The target was a cAMP-binding domain from Bacteroidota, belonging to either CRP or a regulatory subunit of cAMP-dependent protein kinases.

Target sequence: MFELLQKKIGAQVRLSEAEVDLCNSMFGQRSIRKRQYLLQEGEVCRYQYFVSRGILRSYTTDDKGAEHILQFASEGWWMADLYSFFTGEASLYNMEAIEDAEVLMISRDNWDRLLQELPKLEHYFRVLLQNHLVATQRRLLVSLSEPAEQRYLRFMDAYPDCLQRVPQHMIAAYLGITKESLSRLRSRMSRKD

Starting binder sequence: MKEFAEFTYKVIERLYKEYGENSEELEELYEEAKKLLENPDDFELFVKVVARFLRFFKKLIKK

Predicted starting complex, target first:
Amino acid sequence: MFELLQKKIGAQVRLSEAEVDLCNSMFGQRSIRKRQYLLQEGEVCRYQYFVSRGILRSYTTDDKGAEHILQFASEGWWMADLYSFFTGEASLYNMEAIEDAEVLMISRDNWDRLLQELPKLEHYFRVLLQNHLVATQRRLLVSLSEPAEQRYLRFMDAYPDCLQRVPQHMIAAYLGITKESLSRLRSRMSRKD
Amino acid sequence: MKEFAEFTYKVIERLYKEYGENSEELEELYEEAKKLLENPDDFELFVKVVARFLRFFKKLIKK
Repeated sequence: MFELLQKKIGAQVRLSEAEVDLCNSMFGQRSIRKRQYLLQEGEVCRYQYFVSRGILRSYTTDDKGAEHILQFASEGWWMADLYSFFTGEASLYNMEAIEDAEVLMISRDNWDRLLQELPKLEHYFRVLLQNHLVATQRRLLVSLSEPAEQRYLRFMDAYPDCLQRVPQHMIAAYLGITKESLSRLRSRMSRKD
Repeated sequence: MKEFAEFTYKVIERLYKEYGENSEELEELYEEAKKLLENPDDFELFVKVVARFLRFFKKLIKK
């Protein structure tokens, strides 16, 4: 369960065997079935999640029942409502497994303790959060100025492991287009020589 | 640390210039980003600033 977490951390920060054991001890493990919620809108986000296997999504539902997907997270990714996690305020969105998943989970108390005991992990989380900031900024700018085809190409680049695993209607919801528009766009791109 | 703070500040500065005139939330976020630039080693402040940015983005998606 912890091999992928330690691989990802180890790419940024060197930990001794004792430090690895301490880090791993701060996490709970959870098996989550497809369609189970990790968080529902209005709840407080009590954990940050690391995906060891499977795919999660975060999304909101508008007044008409349409889903707006904020993020996917596959193996090696984190997912949380960070604002809710740190402030204790109610979350603005849902988190759900879209495949059977295995996750590591860390509470706020254990997060604080982890960083107190292993402050070198701050670098790993700085890199992680900066990458998320970049991706989010690009998505904001793209949604204002780019056509659907370009947004789809950027999705393929950002989520290479998800393309074959995520249902088409969820990809459409992420891009802010209809499933029919996505199908036409994919068909047009397939015929391209 | 300084590089992370500078990058975060620039991202938020751009957002503020685009949307900030009528948003008290963005004005507060921008002021926090300035504090981060002055205190680049403050990890708690860095996380707070990023979390607020991500929350603002999510509100925009929901409209």

All structures and binding effects described here were predicted by computation, and none was measured.

## Variant 1: V11→L and P40→W

The mutations V11→L and P40→W left predicted binding essentially unaffected. Like valine, leucine in the binder's first helix lay against target L133 and Q137, while loop position 40 only grazed target R126 with either side chain. The added bulk apparently found little new surface to bury. The starting design remained the reference, the best design so far.

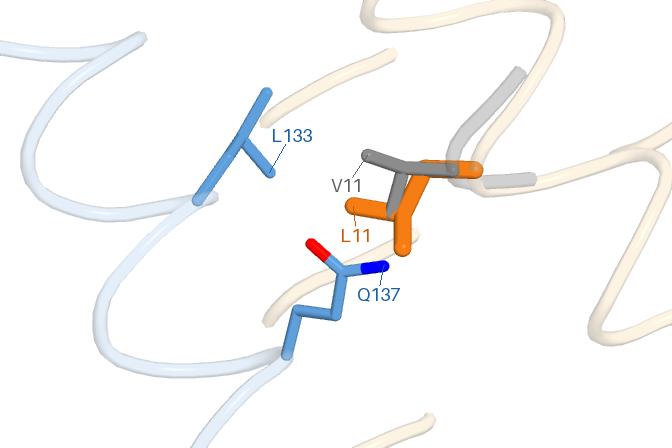
V11→L is shown beside target L133 and Q137, with the old side chain gray, the new one orange and target residues blue. These views use one predicted model apiece and draw its polar contacts as dashes; the text goes by what most predictions agree on, which may be fewer bonds.

## Variant 2: R14→V and R55→V

With R14→V and R55→V installed, the binder was predicted to be far inferior. R14 had rested on target L141, and R55, in the third helix, had lain against target Y83 and formed a salt bridge with E89. Valine lacks arginine's reach and charge, but the variant could not be placed reliably on the target, so its contacts offered no explanation. Both arginines were retained.

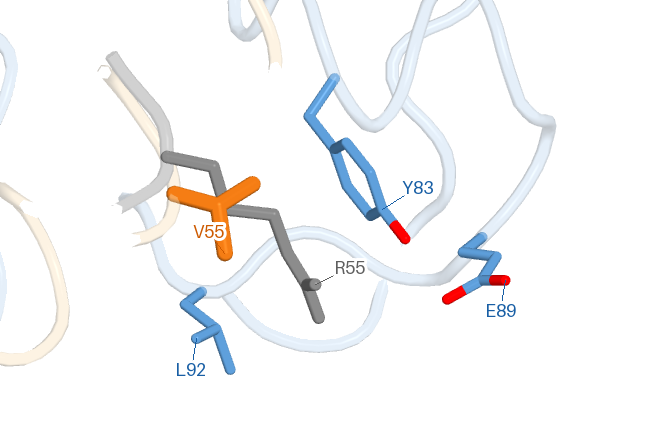
R55→V is shown with target Y83, E89 and L92.

## Variant 3: F7→I and R52→K

Computed against the reference, F7→I with R52→K was positive for binding. F7 had touched target Q130, L133 and V134, whereas isoleucine touched only Q130. Lysine at 52 preserved both the positive charge and the contact with target Y83. These contacts did not explain the gain, and neither mutation could be credited alone. This variant became the reference.

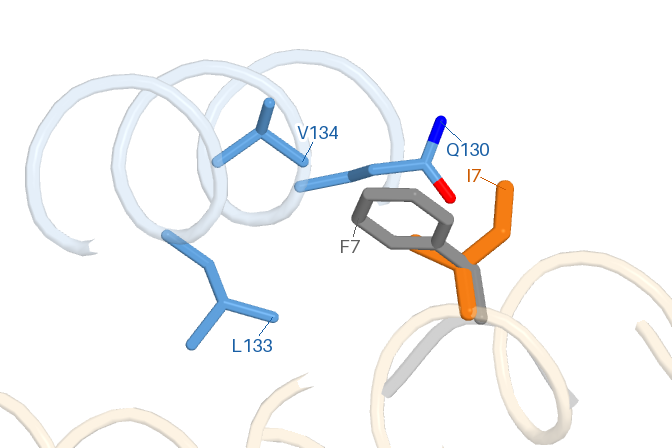
F7→I is shown with target Q130, L133 and V134.

## Variant 4: T8→L and K62→Y

The model suggested that T8→L with K62→Y severely hindered recognition of the target. Position 8 stayed against target L133. Tyrosine at 62 gave up lysine's salt bridge with target E41 and its contact with T60, instead meeting H68 and L70 and hydrogen-bonding to R139. Binder F4 also lost target R126 and V127, and binder I7 lost Q130. Either the missing charge pair or the disturbed first helix may have been responsible, and the variant was discarded.

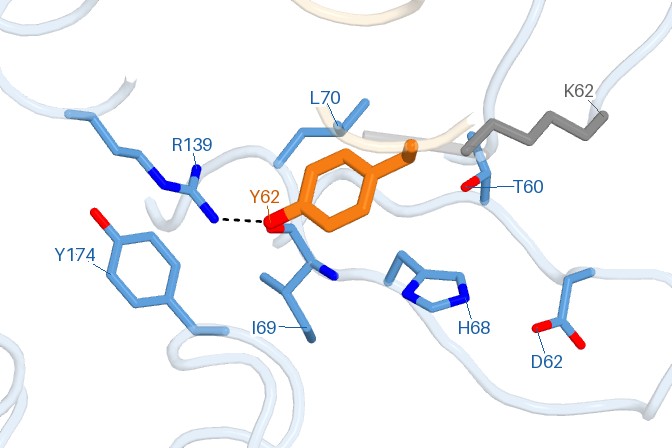
K62→Y is shown among target residues including T60, H68, L70 and R139.

## Variant 5: I7→E and V11→A

When I7→E with V11→A was compared with the reference, its predicted binding was judged worse. Glutamate still touched target Q130. Alanine made a backbone hydrogen bond to target Q137 but lost valine's packing against L133 and Q137. Although binder V50 picked up a contact with L133, the first helix now presented less nonpolar surface, a plausible cause of the decline. Neither mutation was kept.

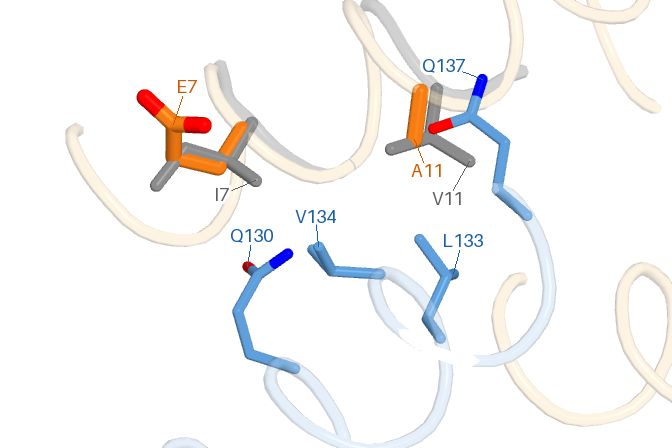
V11→A and I7→E are shown with target Q130, L133, V134 and Q137.

## Variant 6: F46→S and V50→M

According to the prediction, the variant carrying F46→S and V50→M bound far worse than the reference. Both original residues had covered target L129, and F46 had also lain against R126. No dependable binding arrangement emerged for the variant. Serine may have left a cavity, or the longer methionine may have crowded the interface. The reference stood.

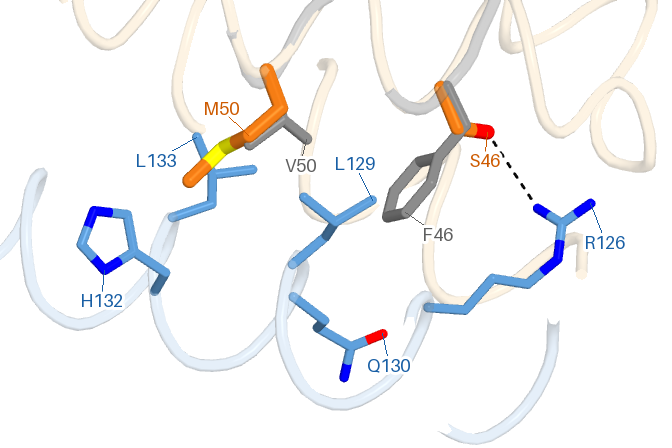
V50→M and F46→S are shown with target R126, L129, Q130, H132 and L133.

## Variant 7: L15→A and Y19→F

The pair L15→A and Y19→F had no appreciable effect on predicted binding. Binder L15 had only brushed target L140, and alanine made no consistent contact. Y19 had skimmed target L140 and L144, whereas phenylalanine settled against L140. A small loss and a small gain may have cancelled, or both positions may have been too peripheral to matter. The reference was unchanged.

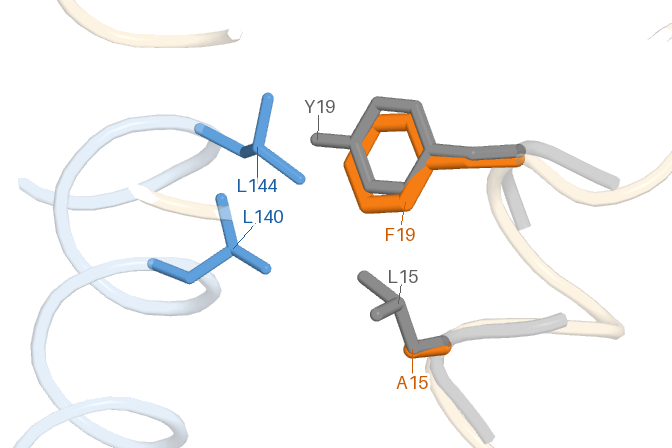
Y19→F and L15→A are shown with target L140 and L144.

## Variant 8: F43→Y and F46→L

Installing F43→Y and F46→L gave a much poorer predicted binder. F43 had occupied a pocket formed by target W111, L115, E122, F125 and R126, with F46 alongside on R126 and L129. The modelled position of the variant was too uncertain to interpret. Burying a hydroxyl in a largely nonpolar pocket can be costly, and leucine cannot reproduce a flat ring, so either change could have contributed. Both phenylalanines stayed.

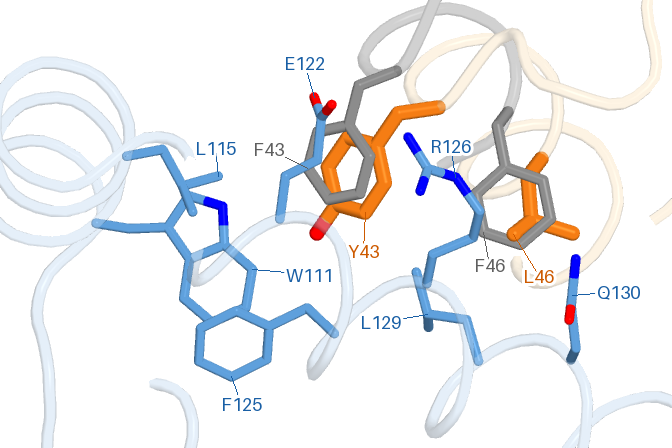
F43→Y and F46→L are shown with target residues including W111, F125, R126 and L129.

## Variant 9: E3→Q and E18→L

The computed outcome of E3→Q with E18→L was flat for binding. Position 3 made only glancing contact with target Q130, charged or not. E18 had no regular partner on the target, and leucine just reached L141 and L144. Both sites seemed to lie at the rim of the interface, and the mutations were not carried forward.

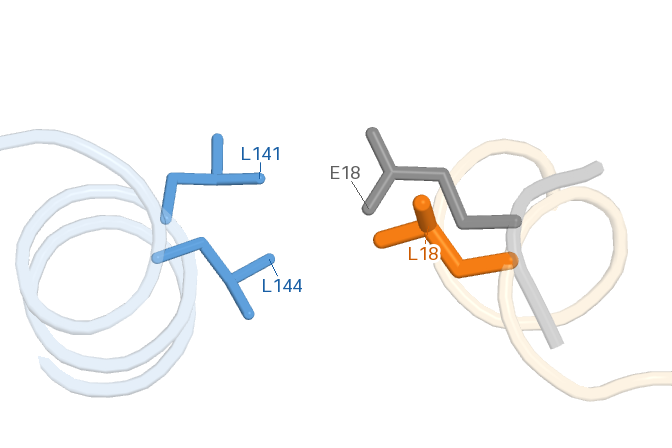
E18→L is shown with target L141 and L144.

## Variant 10: F53→H

The model indicated that F53→H hindered recognition of the target. Phenylalanine had spanned L133, T136 and Q137 along a target helix, but histidine kept only L133. Because this mutation was made alone, it suggested that the site favored a large nonpolar ring over a smaller, more polar one. F53 was retained.

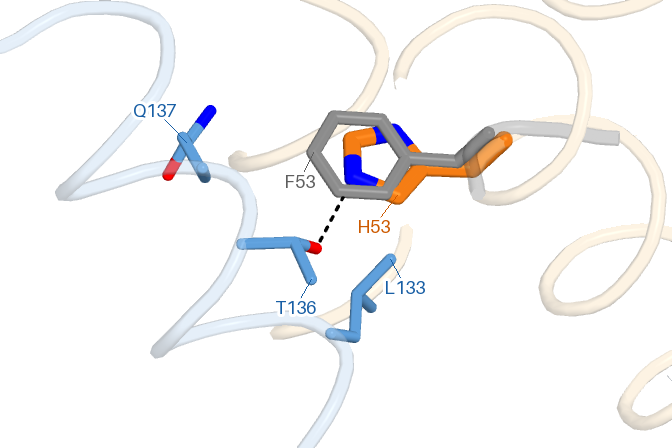
F53→H is shown with target L133, T136 and Q137.

## Variant 11: F43→L

Set against the reference, F43→L was judged far worse in predicted binding. Leucine still touched target E122 and R126 but no longer reached W111, L115 or F125. A distant salt bridge between binder K58 and target D81 also disappeared. Hydrophobicity alone was apparently insufficient, and the pocket seemed to need the length and shape of the phenyl ring. The mutation was rejected.

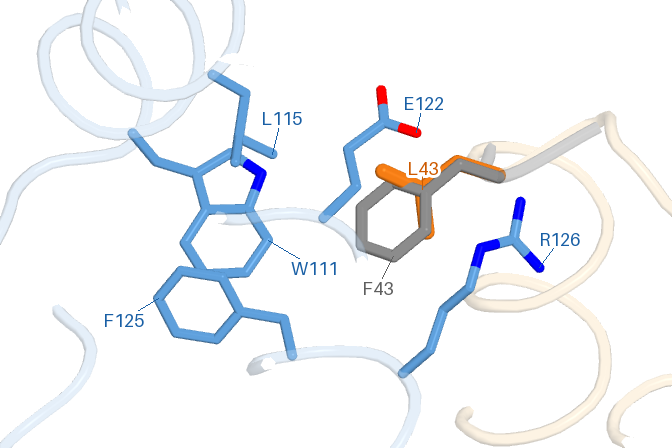
F43→L is shown with target W111, L115, E122, F125 and R126.

## Variant 12: A51→Q

The A51→Q variant was predicted to bind far worse than the reference. Glutamine kept alanine's contacts with target L82 and Y83 and added F86. However, binder F4 moved from target R126 and V127 to L133 and V134, and binder I7 lost Q130. A longer, polar side chain probably fitted badly in this close-packed, nonpolar spot and displaced other parts of the interface. Alanine was kept.

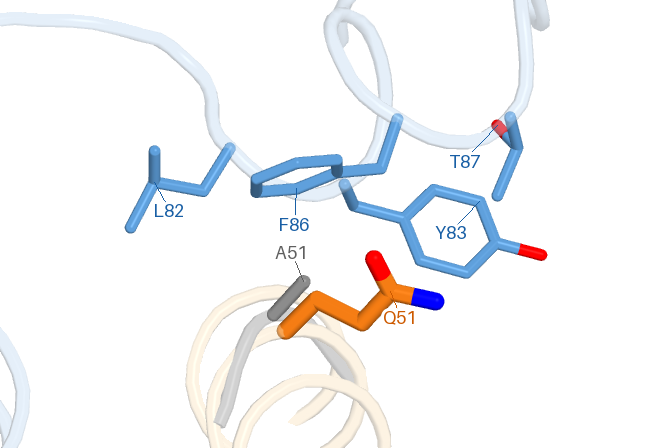
A51→Q is shown with target L82, Y83, F86 and T87.

## Variant 13: V11→Y

The mutation V11→Y greatly diminished predicted binding. Tyrosine left target L133, kept Q137 and reached V134, R138 and L141, while the binder shifted on the target. Binder F4, I7 and T8 found new partners but lost target R126, Q130 and L133, respectively. Since leucine had been tolerated here in variant 1, the site appeared to accept a medium aliphatic side chain but not a bulky ring. V11 remained.

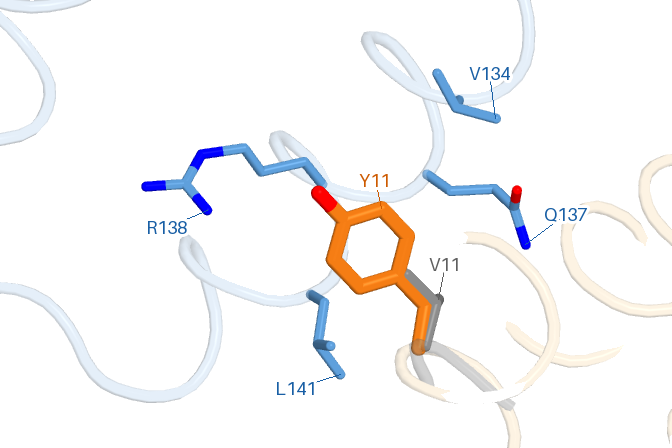
V11→Y is shown with target V134, Q137, R138 and L141, with the old binder superimposed on the new pose.

## Variant 14: K58→V

With K58→V installed, the binder was predicted to be superior. Lysine had lain against target L70 and Y93 and formed a salt bridge with D81. Valine kept L70 and Y93 and added T60 and L92, suggesting that a compact, branched side chain suited this mostly nonpolar patch of strand and loop.

Binder R55 took over the salt bridge with D81, and new hydrogen bonds ran from R55 to the backbone of target A90 and from binder K62 to that of target T61. These gains apparently outweighed the contacts that binder K59 and I61 lost with target L92 and L70. This variant became the reference.

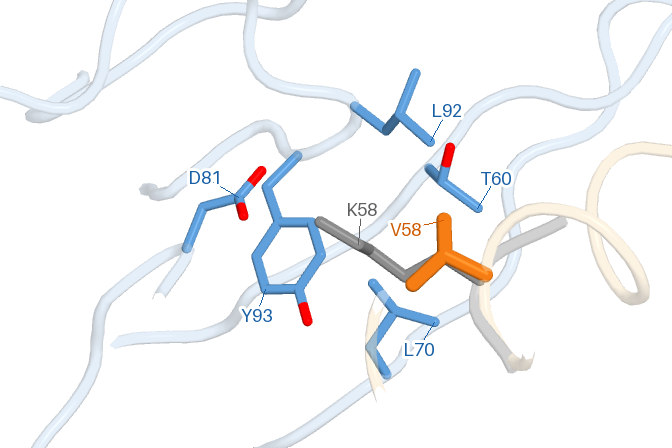
K58→V is shown with target T60, L70, D81, L92 and Y93.

## Variant 15: P40→E and F53→E

Computed against the reference, P40→E with F53→E was strongly negative for binding. Position 40 kept its backbone hydrogen bond to target R126. Glutamate at 53 still touched target L133 and Q137 and hydrogen-bonded to the latter, but lost T136. Binder F4 also came away from target H123, R126 and V127. Introducing polarity at 53 was the likelier cause, given the histidine result, although P40→E could not be excluded. The variant was discarded.

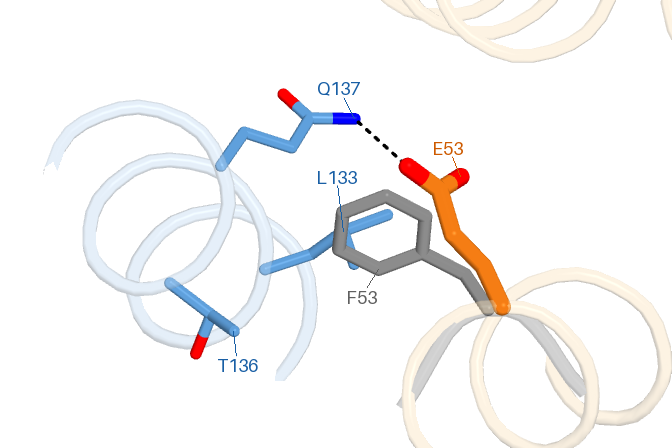
F53→E is shown with target L133, T136 and Q137.

## The final design

The best design was variant 14, which carried F7→I, R52→K and K58→V. It was predicted to bind far better than the starting design, and its interface was modelled with confidence.

Final binder sequence: MKEFAEITYKVIERLYKEYGENSEELEELYEEAKKLLENPDDFELFVKVVAKFLRFFVKLIKK

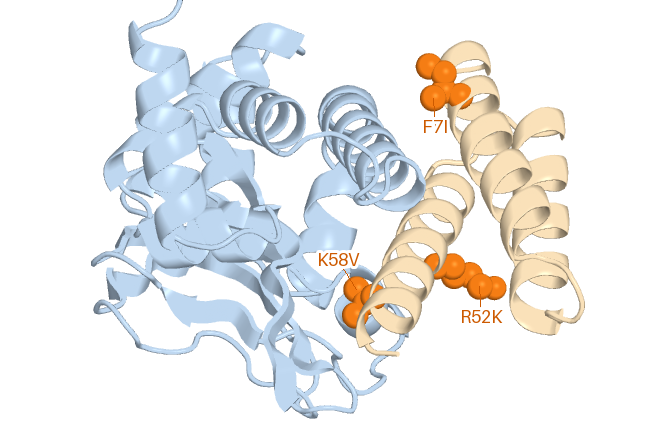
The final complex is shown with the target pale blue, the binder pale orange and the side chains that differ from the start as orange spheres.

## What the target favored

The predictions favored a closely fitted, nonpolar face on the binder's third helix. Its best-supported positions were F43 in the target's W111, L115 and F125 pocket, a small A51 against L82 and Y83, F53 across L133, T136 and Q137, and a compact V58 beside L70 and Y93. Binder F46 and V50 over target L129 also seemed worth preserving, as did the positive charges of binder R55 and K62 near target D81 and E41, although these were changed only in paired mutations.

On the first helix, the predictions favored valine or leucine at 11, and several poor variants shared a loss of contact between binder F4 and target R126. Peripheral binder positions 3, 15, 18 and 19 tolerated the changes tried without benefit. The changes to avoid were shrinking F43, making 53 polar, and putting a long polar side chain at 51 or a bulky ring at 11, where extra contacts came with much weaker predicted binding.